How does a small protein grip a surface on which oily and charged groups lie side by side? This site on FeoA, an archaeal protein involved in iron transport, offers an exposed strand edge, hydrophobic side chains and a scattering of charges. A binder has to cover nonpolar surface while accommodating polar groups that water already serves well.

The target sequence is: MTMESPRSIDRDCSDDSSVGSSVPVAFLKKGEYGKVVNISGKREIKTYLEGLGFIRGTSVRIINNDSSGHILEVKGSRIAIDDGMAMKIMVSL

The starting binder, an 89-residue miniprotein, is: SVVEVMKPALKVLEEFSNVIGVKYVFVNVPGPFSSEFFKNKKDIKKAIKLLIKLLEFIIEEEKPSSKQKKKIEKAIKDLKEILKELEEN

Predicted starting complex, target first:
Amino acid sequence: MTMESPRSIDRDCSDDSSVGSSVPVAFLKKGEYGKVVNISGKREIKTYLEGLGFIRGTSVRIINNDSSGHILEVKGSRIAIDDGMAMKIMVSL
Amino acid sequence: SVVEVMKPALKVLEEFSNVIGVKYVFVNVPGPFSSEFFKNKKDIKKAIKLLIKLLEFIIEEEKPSSKQKKKIEKAIKDLKEILKELEEN
Repeated sequence: MTMESPRSIDRDCSDDSSVGSSVPVAFLKKGEYGKVVNISGKREIKTYLEGLGFIRGTSVRIINNDSSGHILEVKGSRIAIDDGMAMKIMVSL
Repeated sequence: SVVEVMKPALKVLEEFSNVIGVKYVFVNVPGPFSSEFFKNKKDIKKAIKLLIKLLEFIIEEEKPSSKQKKKIEKAIKDLKEILKELEEN
């Protein structure tokens, strides 16, 4: 039998039931990647980041990071963000 | 304002991105968000440091032509001078 749970099917797509596997993209190390789960923060910030490619399910890879911030790769673009913004982008591994 | 002081470097970034066909985007001084995010010198300093890091990364990874490299290095130099002034009253 597949690991499909009847409860998951019955409940809908509300994966926000606090999936414990999501972390801020800020926690990833160079070369690691994750898939976007959601973006927290103001609507304008969320809309802007989604326009850059941070859409649920999209892969994001850490190219470089240090105390000044992160350089990410998403959909072929290279995007520099600070730690505060990187804390708002939640990814699953 | 932070947008004004960083604008020449952001233009160099945009021009270079167009030349090589790889999109490089800086998200810390967003035009739509600038007044909300920069309340103090500490945040401005961090934004400048991140832009310098991105420009230095581009030199290392993309190996720009001699002309392009000089433009990027000038932008880095100008940003470092602004950063130094912000560390002084």

All structures and outcomes here are computed predictions, and none has been checked by experiment.

At the start, binder residues Lys23, Val25 and Val27 form backbone hydrogen bonds with the target's Arg78 and Ala80, pairing strand with strand. The binder's second helix lays Leu50, Lys53, Leu54 and Phe57 across the neighbouring sheet. Each variant makes its replacements in the running best, initially this design, and is compared with it.

Honestly, the Tyr24Lys+Asn28Arg variant looks like a large step backward in predicted binding. In the running best, Tyr24 on the binder's strand packs against and hydrogen-bonds to the target's Arg78, while Asn28 in the following loop does likewise with Asp82. The variant cannot be placed reliably on the target, so its contacts are unknown. Lysine could repel Arg78, but either replacement may be responsible.

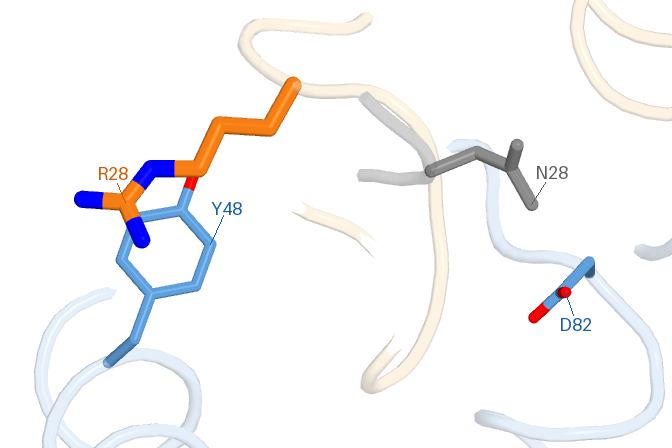
Asn28Arg near target Tyr48 and Asp82, with the variant laid onto the earlier design's pose; the old side chain is gray, the new one orange and target residues blue. Each close-up shows one of several predicted models, with close polar atoms joined by dashes; a bond that most other predictions lack is treated as absent in the text.

By the model's reckoning, the Leu50Ile+Lys53Arg variant is a weaker binder than the running best. On the binder's helix, Ile50 keeps leucine's contacts with target Ile81 and Asp82 but misses Gly69 and Ala80. Arg53 only rests against target Ser68, giving up lysine's salt bridge to Asp66, hydrogen bonds to Asn64 and the Gly69 backbone, and packing on Ile71. Even conservative replacements change shape, and either could account for the loss.

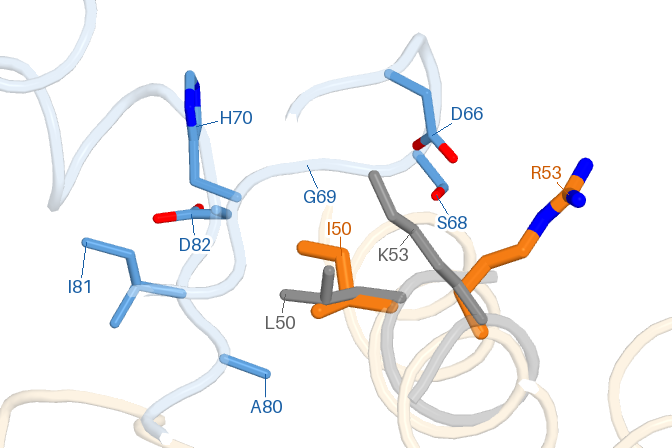
Leu50Ile+Lys53Arg with target Asp66, Ser68, Gly69, Ala80, Ile81 and Asp82.

Should Phe57Trp be adopted, the target is expected to be held more weakly. The larger ring on the binder's helix still covers target Ile63 and Ile71 and additionally reaches Arg78, while binder Lys53 loses its hydrogen bond to Asn64. These small shifts do not clearly explain the result, and the running best keeps phenylalanine.

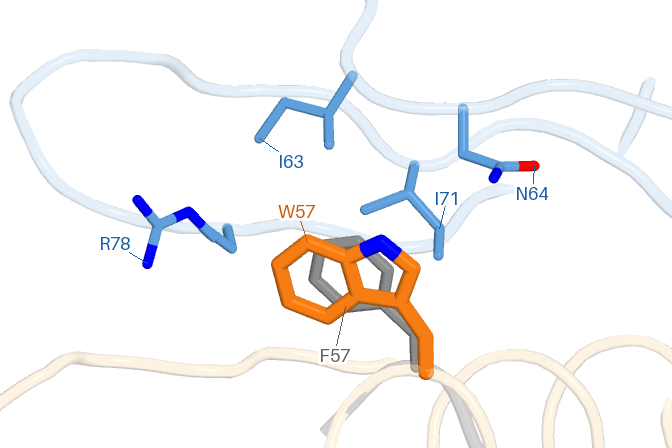
Phe57Trp with target Ile63, Asn64, Ile71 and Arg78.

Tyr24Trp+Val25Tyr may render the binder far less potent at binding the target, according to the prediction. Trp24 packs on target Ile71 and Arg78 but lacks tyrosine's hydrogen bond to the latter. Tyr25 preserves valine's backbone pairing and its contacts with target Leu52 and Ile79, adding Ser77. Elsewhere, binder Phe33 leaves target Ile45, and Lys53 leaves Ile71. Enlarging adjacent strand residues plausibly disturbs the fit around them, though their separate effects are unknown.

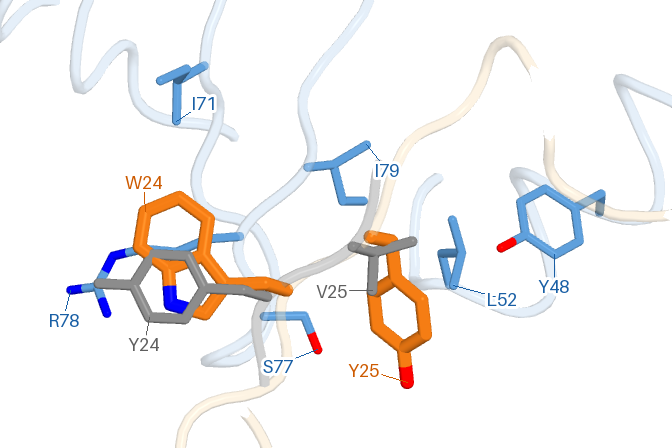
Tyr24Trp+Val25Tyr with target Tyr48, Leu52, Ile71, Ser77, Arg78 and Ile79.

Modeling suggests that, upon Val27Phe+Leu54Arg, the binder loses much of its affinity. Both original residues sit on hydrophobic surface: Val27, in the strand, against target Tyr48, Ile79 and Ile81, and Leu54, in the helix, against Ile71 and Ala80. No trustworthy arrangement of the complex emerges. A crowded ring, a charge stranded among nonpolar groups, or both could be the cause.

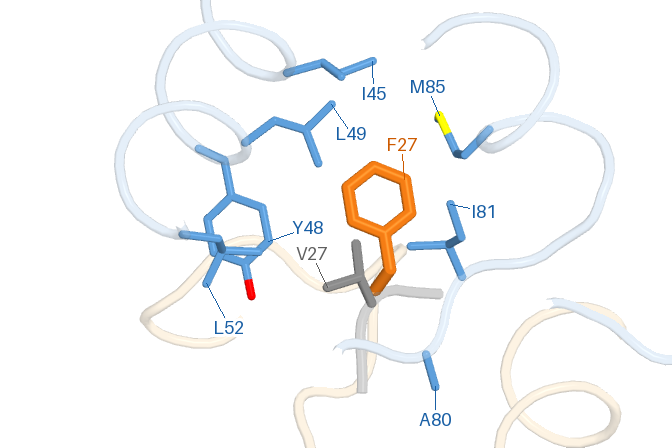
Val27Phe with target Tyr48, Leu52, Ala80, Ile81 and Met85.

Lys23Gln+Lys53Glu likely leaves predicted complex formation about where it was. Gln23, just before the binder's strand, retains the backbone bond to target Arg78 and adds a hydrogen bond to Ser77. Glu53 loses lysine's contacts and brings a negative charge close to target Asp66. The replacements may offset each other, or lysine's polar network may be worth little, as often happens near solvent. Neither is kept.

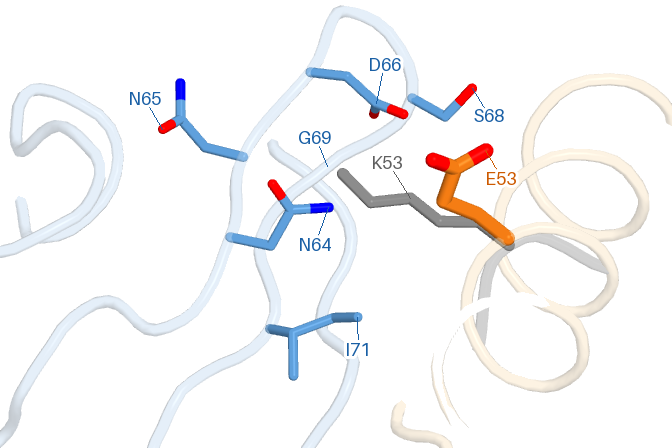
Lys53Glu with target Asn64, Asp66, Gly69 and Ile71.

Honestly, the Lys23Pro variant looks like a wash in the model. Proline touches target Ser77 and keeps the backbone bond to Arg78, just as lysine does, which suggests that this position works mainly through its main chain. Binder Lys53 slips away from target Asn64 and Ile71 at no apparent cost. The running best stands.

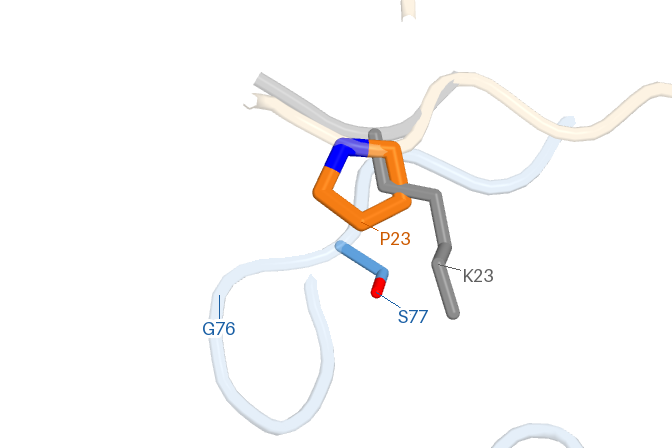
Lys23Pro with target Gly76 and Ser77.

By the model's reckoning, the Glu36Ala+Phe57Ala variant is a much weaker binder than the running best. Ala36, in a binder loop, cannot make glutamate's salt bridge to target Lys42. Ala57 only grazes target Ile71, where phenylalanine covers both it and Ile63. A new salt bridge from binder Glu61 to target Arg78 does not make up the difference. Uncovering the isoleucines is a plausible cause, but this pair cannot establish it.

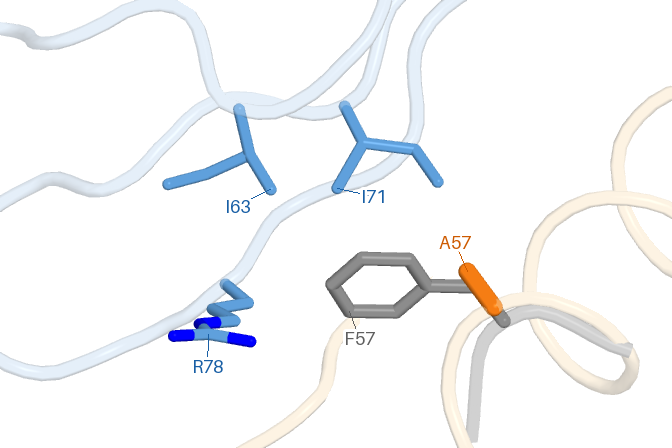
Phe57Ala with target Ile63, Ile71 and Arg78.

Should Glu36His be adopted, the target is predicted to be held about equally tightly. Histidine gives up the salt bridge to target Lys42 and finds no lasting partner. That bridge therefore seems dispensable, which points to the missing ring at binder position 57 as the likelier problem in the previous variant. Glu36 stays.

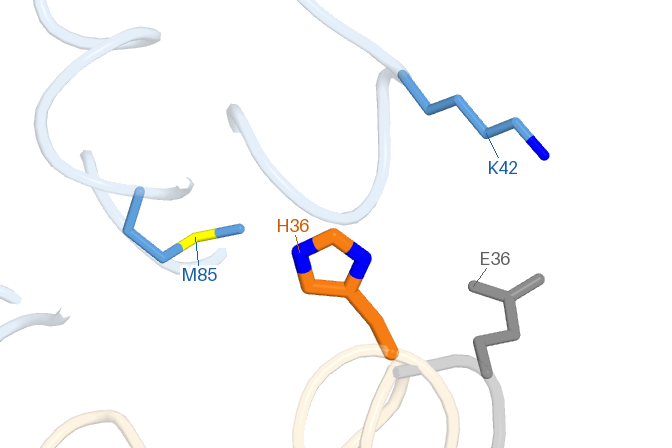
Glu36His with target Lys42 and Met85.

Leu50Tyr may leave the binder about as potent as the running best, the calculation suggests. Tyrosine keeps leucine's contact with target Asp82 and hydrogen-bonds to Asp83, but abandons Gly69, Ala80 and Ile81. Binder Lys53 shifts toward target Ser68 and loses its Asp66 salt bridge, while binder Val22 and Phe57 pick up Arg78 and Asn64, respectively. Gains and losses appear to balance, and leucine remains.

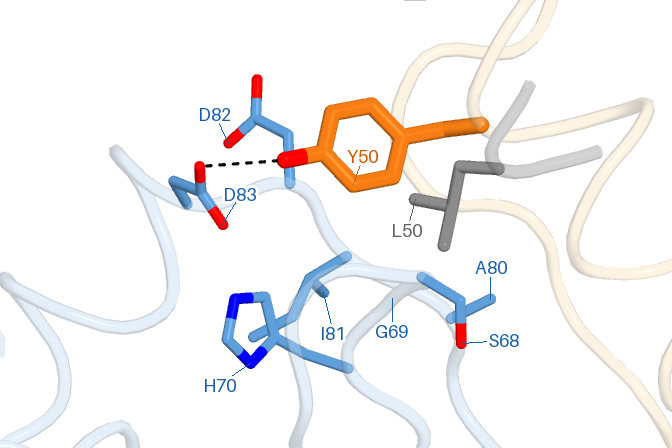
Leu50Tyr with target Gly69, Ala80, Ile81, Asp82 and Asp83.

Modeling suggests that, upon Val27Trp+Glu36Ser, the binder loses affinity. Trp27 maintains the backbone bond to target Ala80 and packing on Tyr48 and Ile81, but trades Ile79 for Met85. Ser36 drops the bridge to target Lys42. Since histidine loses that bridge without penalty, suspicion falls on the tryptophan, which may be too bulky to settle where valine does.

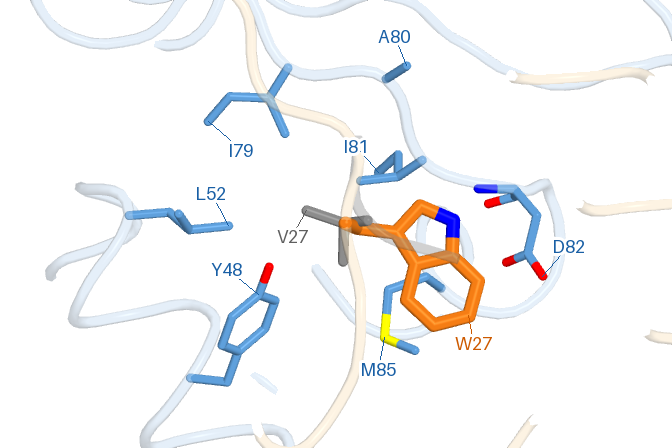
Val27Trp with target Tyr48, Ile79, Ala80, Ile81 and Met85.

Leu54Phe likely favors complex formation, as modelled. Leucine touches target Ile71 and Ala80; phenylalanine keeps both and extends to Arg78 and Ile79, although binder Lys53 loses touch with Ile71. The broad, flat ring seems to fill space between the binder's helix and the target's sheet that leucine leaves open. With no other replacement involved, the credit belongs to Phe54, and this variant becomes the running best.

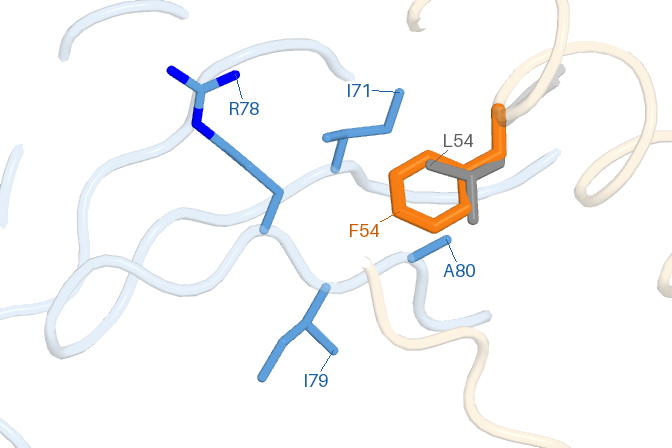
Leu54Phe with target Ile71, Arg78, Ile79 and Ala80.

Honestly, the Val29Met+Phe54Val variant looks like a major setback for predicted affinity. Val54 reaches only target Ile71, surrendering the ring's contacts with Arg78, Ile79 and Ala80. In the loop after the binder's strand, Met29 merely brushes target Asp82 and Met85, against which valine packs. The result fits a need for hydrophobic bulk at position 54, though methionine may share the blame.

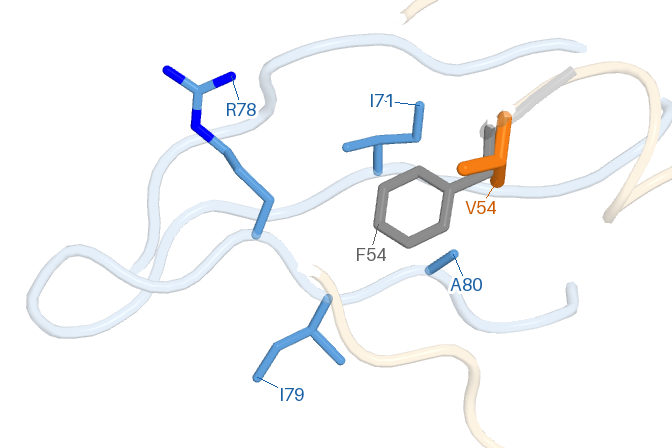
Phe54Val with target Ile71, Arg78, Ile79 and Ala80.

By the model's reckoning, the Lys53Phe+Phe57Trp variant is a stronger binder than the running best. Lys53, which by now contacts only target Asp66, gives way to a ring that forfeits the salt bridge but lies across Asn64, Asn65, Asp66 and Ile71. Trp57 again covers target Ile63 and Ile71 and reaches Arg78. On the binder's strand, Val25 and Val27 regain target Leu52 and Ile79, respectively, while Tyr24 loses its hydrogen bond to Arg78.

Tryptophan alone was unfavorable beside Lys53 and Leu54. It may fit better among aromatic neighbours, or Phe53 may outweigh a continuing cost. The pair is carried forward together with Phe54.

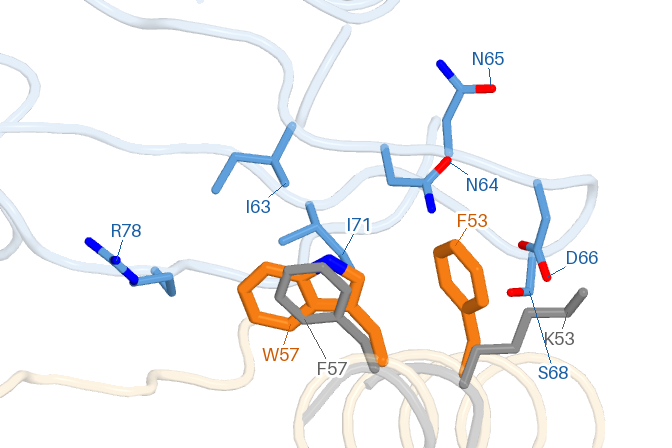
Lys53Phe+Phe57Trp with target Ile63, Asn64, Asn65, Asp66, Ile71 and Arg78.

Should Val22Arg+Lys23Pro be adopted, the computed grip on the target stays about the same. In the loop before the binder's strand, Arg22 packs on target Arg78 as valine does and adds a hydrogen bond to the Gly76 backbone, but sets one positive charge beside another. Pro23 again preserves lysine's contacts, while binder Val27 and Phe54 lose touch with target Ile79. The new bond may be offset by these drawbacks, and the pair is set aside.

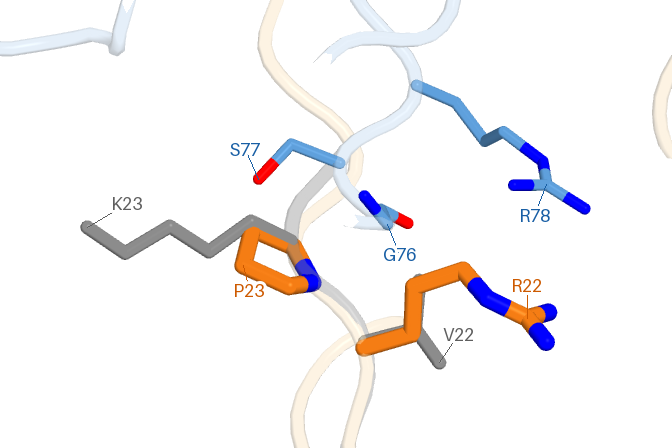
Val22Arg+Lys23Pro with target Gly76, Ser77 and Arg78.

Phe53Ile may render the binder less potent than the running best, by the model's estimate. Isoleucine touches only target Asp66, losing the ring's contacts with Asn64, Asn65 and Ile71, and binder Val22 parts from target Arg78. Hydrophobicity alone thus seems insufficient here: the ring's reach and flat face probably matter. Phe53 is retained.

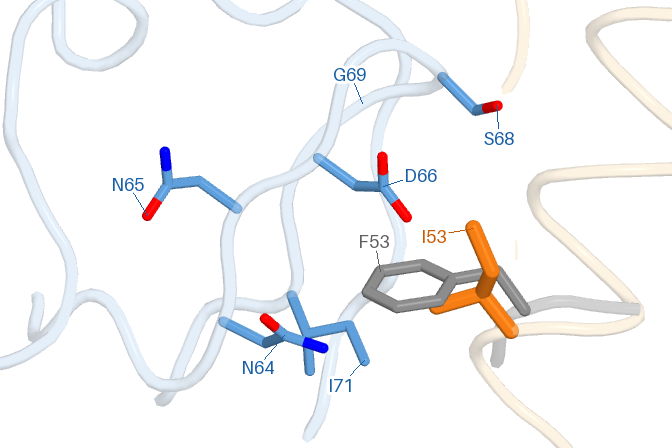
Phe53Ile with target Asn64, Asn65, Asp66 and Ile71.

Modeling suggests that, upon Pro30Glu+Ala47Gln, the binder roughly retains its affinity. Loop position 30 has no persistent target contact with either side chain. On the helix, Gln47 hydrogen-bonds to target Asp82, where alanine has no steady partner. Binder Glu36 renews its bridge to target Lys42 and Phe37 meets Met85, but Val27 and Phe54 lose Ile79. The added contacts bring no net benefit, so neither replacement is kept.

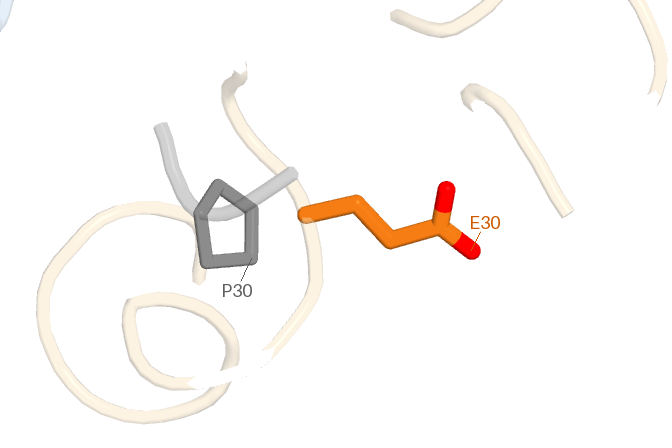
Pro30Glu, with no target residue close enough to be drawn.

The best design overall carries Lys53Phe+Leu54Phe+Phe57Trp. Its interface is confidently modelled, and it is predicted to bind far better than the starting design.

Its sequence is: SVVEVMKPALKVLEEFSNVIGVKYVFVNVPGPFSSEFFKNKKDIKKAIKLLIFFLEWIIEEEKPSSKQKKKIEKAIKDLKEILKELEEN

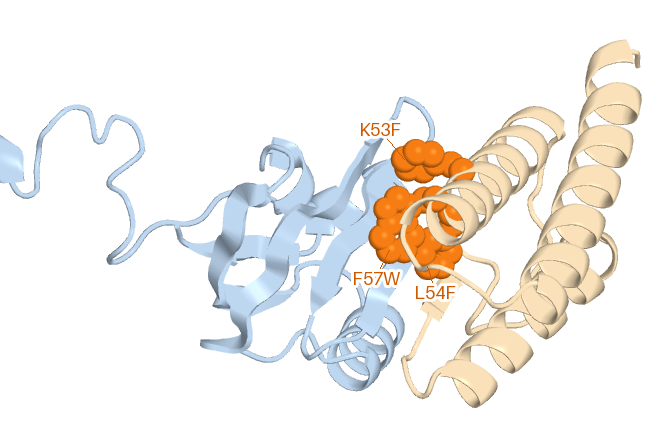
The whole final complex, with the target pale blue, the binder pale orange and the side chains that differ from the start shown as orange spheres.

For this target, the predictions favor a paired strand beside an aromatic helix face. Binder positions 23, 25 and 27 hold the backbone of target Arg78 and Ala80, with compact valines at 25 and 27 meeting Tyr48, Leu52, Ile79 and Ile81, and Tyr24 resting on Arg78. Variants with large rings at 25 or 27 all fare worse, though always alongside another replacement.

On the helix, the predictions favor phenylalanine at 54 over target Ile71 and the Arg78 to Ala80 stretch, and phenylalanine at 53 across Asn64 to Asp66. Position 57 appears to need a ring over target Ile63 and Ile71, with tryptophan supported only in company with those phenylalanines. Leucine or tyrosine serves at 50. Small side chains at 54 or 57, arginine at 54 and isoleucine at 53 are best avoided. Positions 23 and 36 tolerate some change, and extra polar contacts at the margins bring no predicted gain in these variants.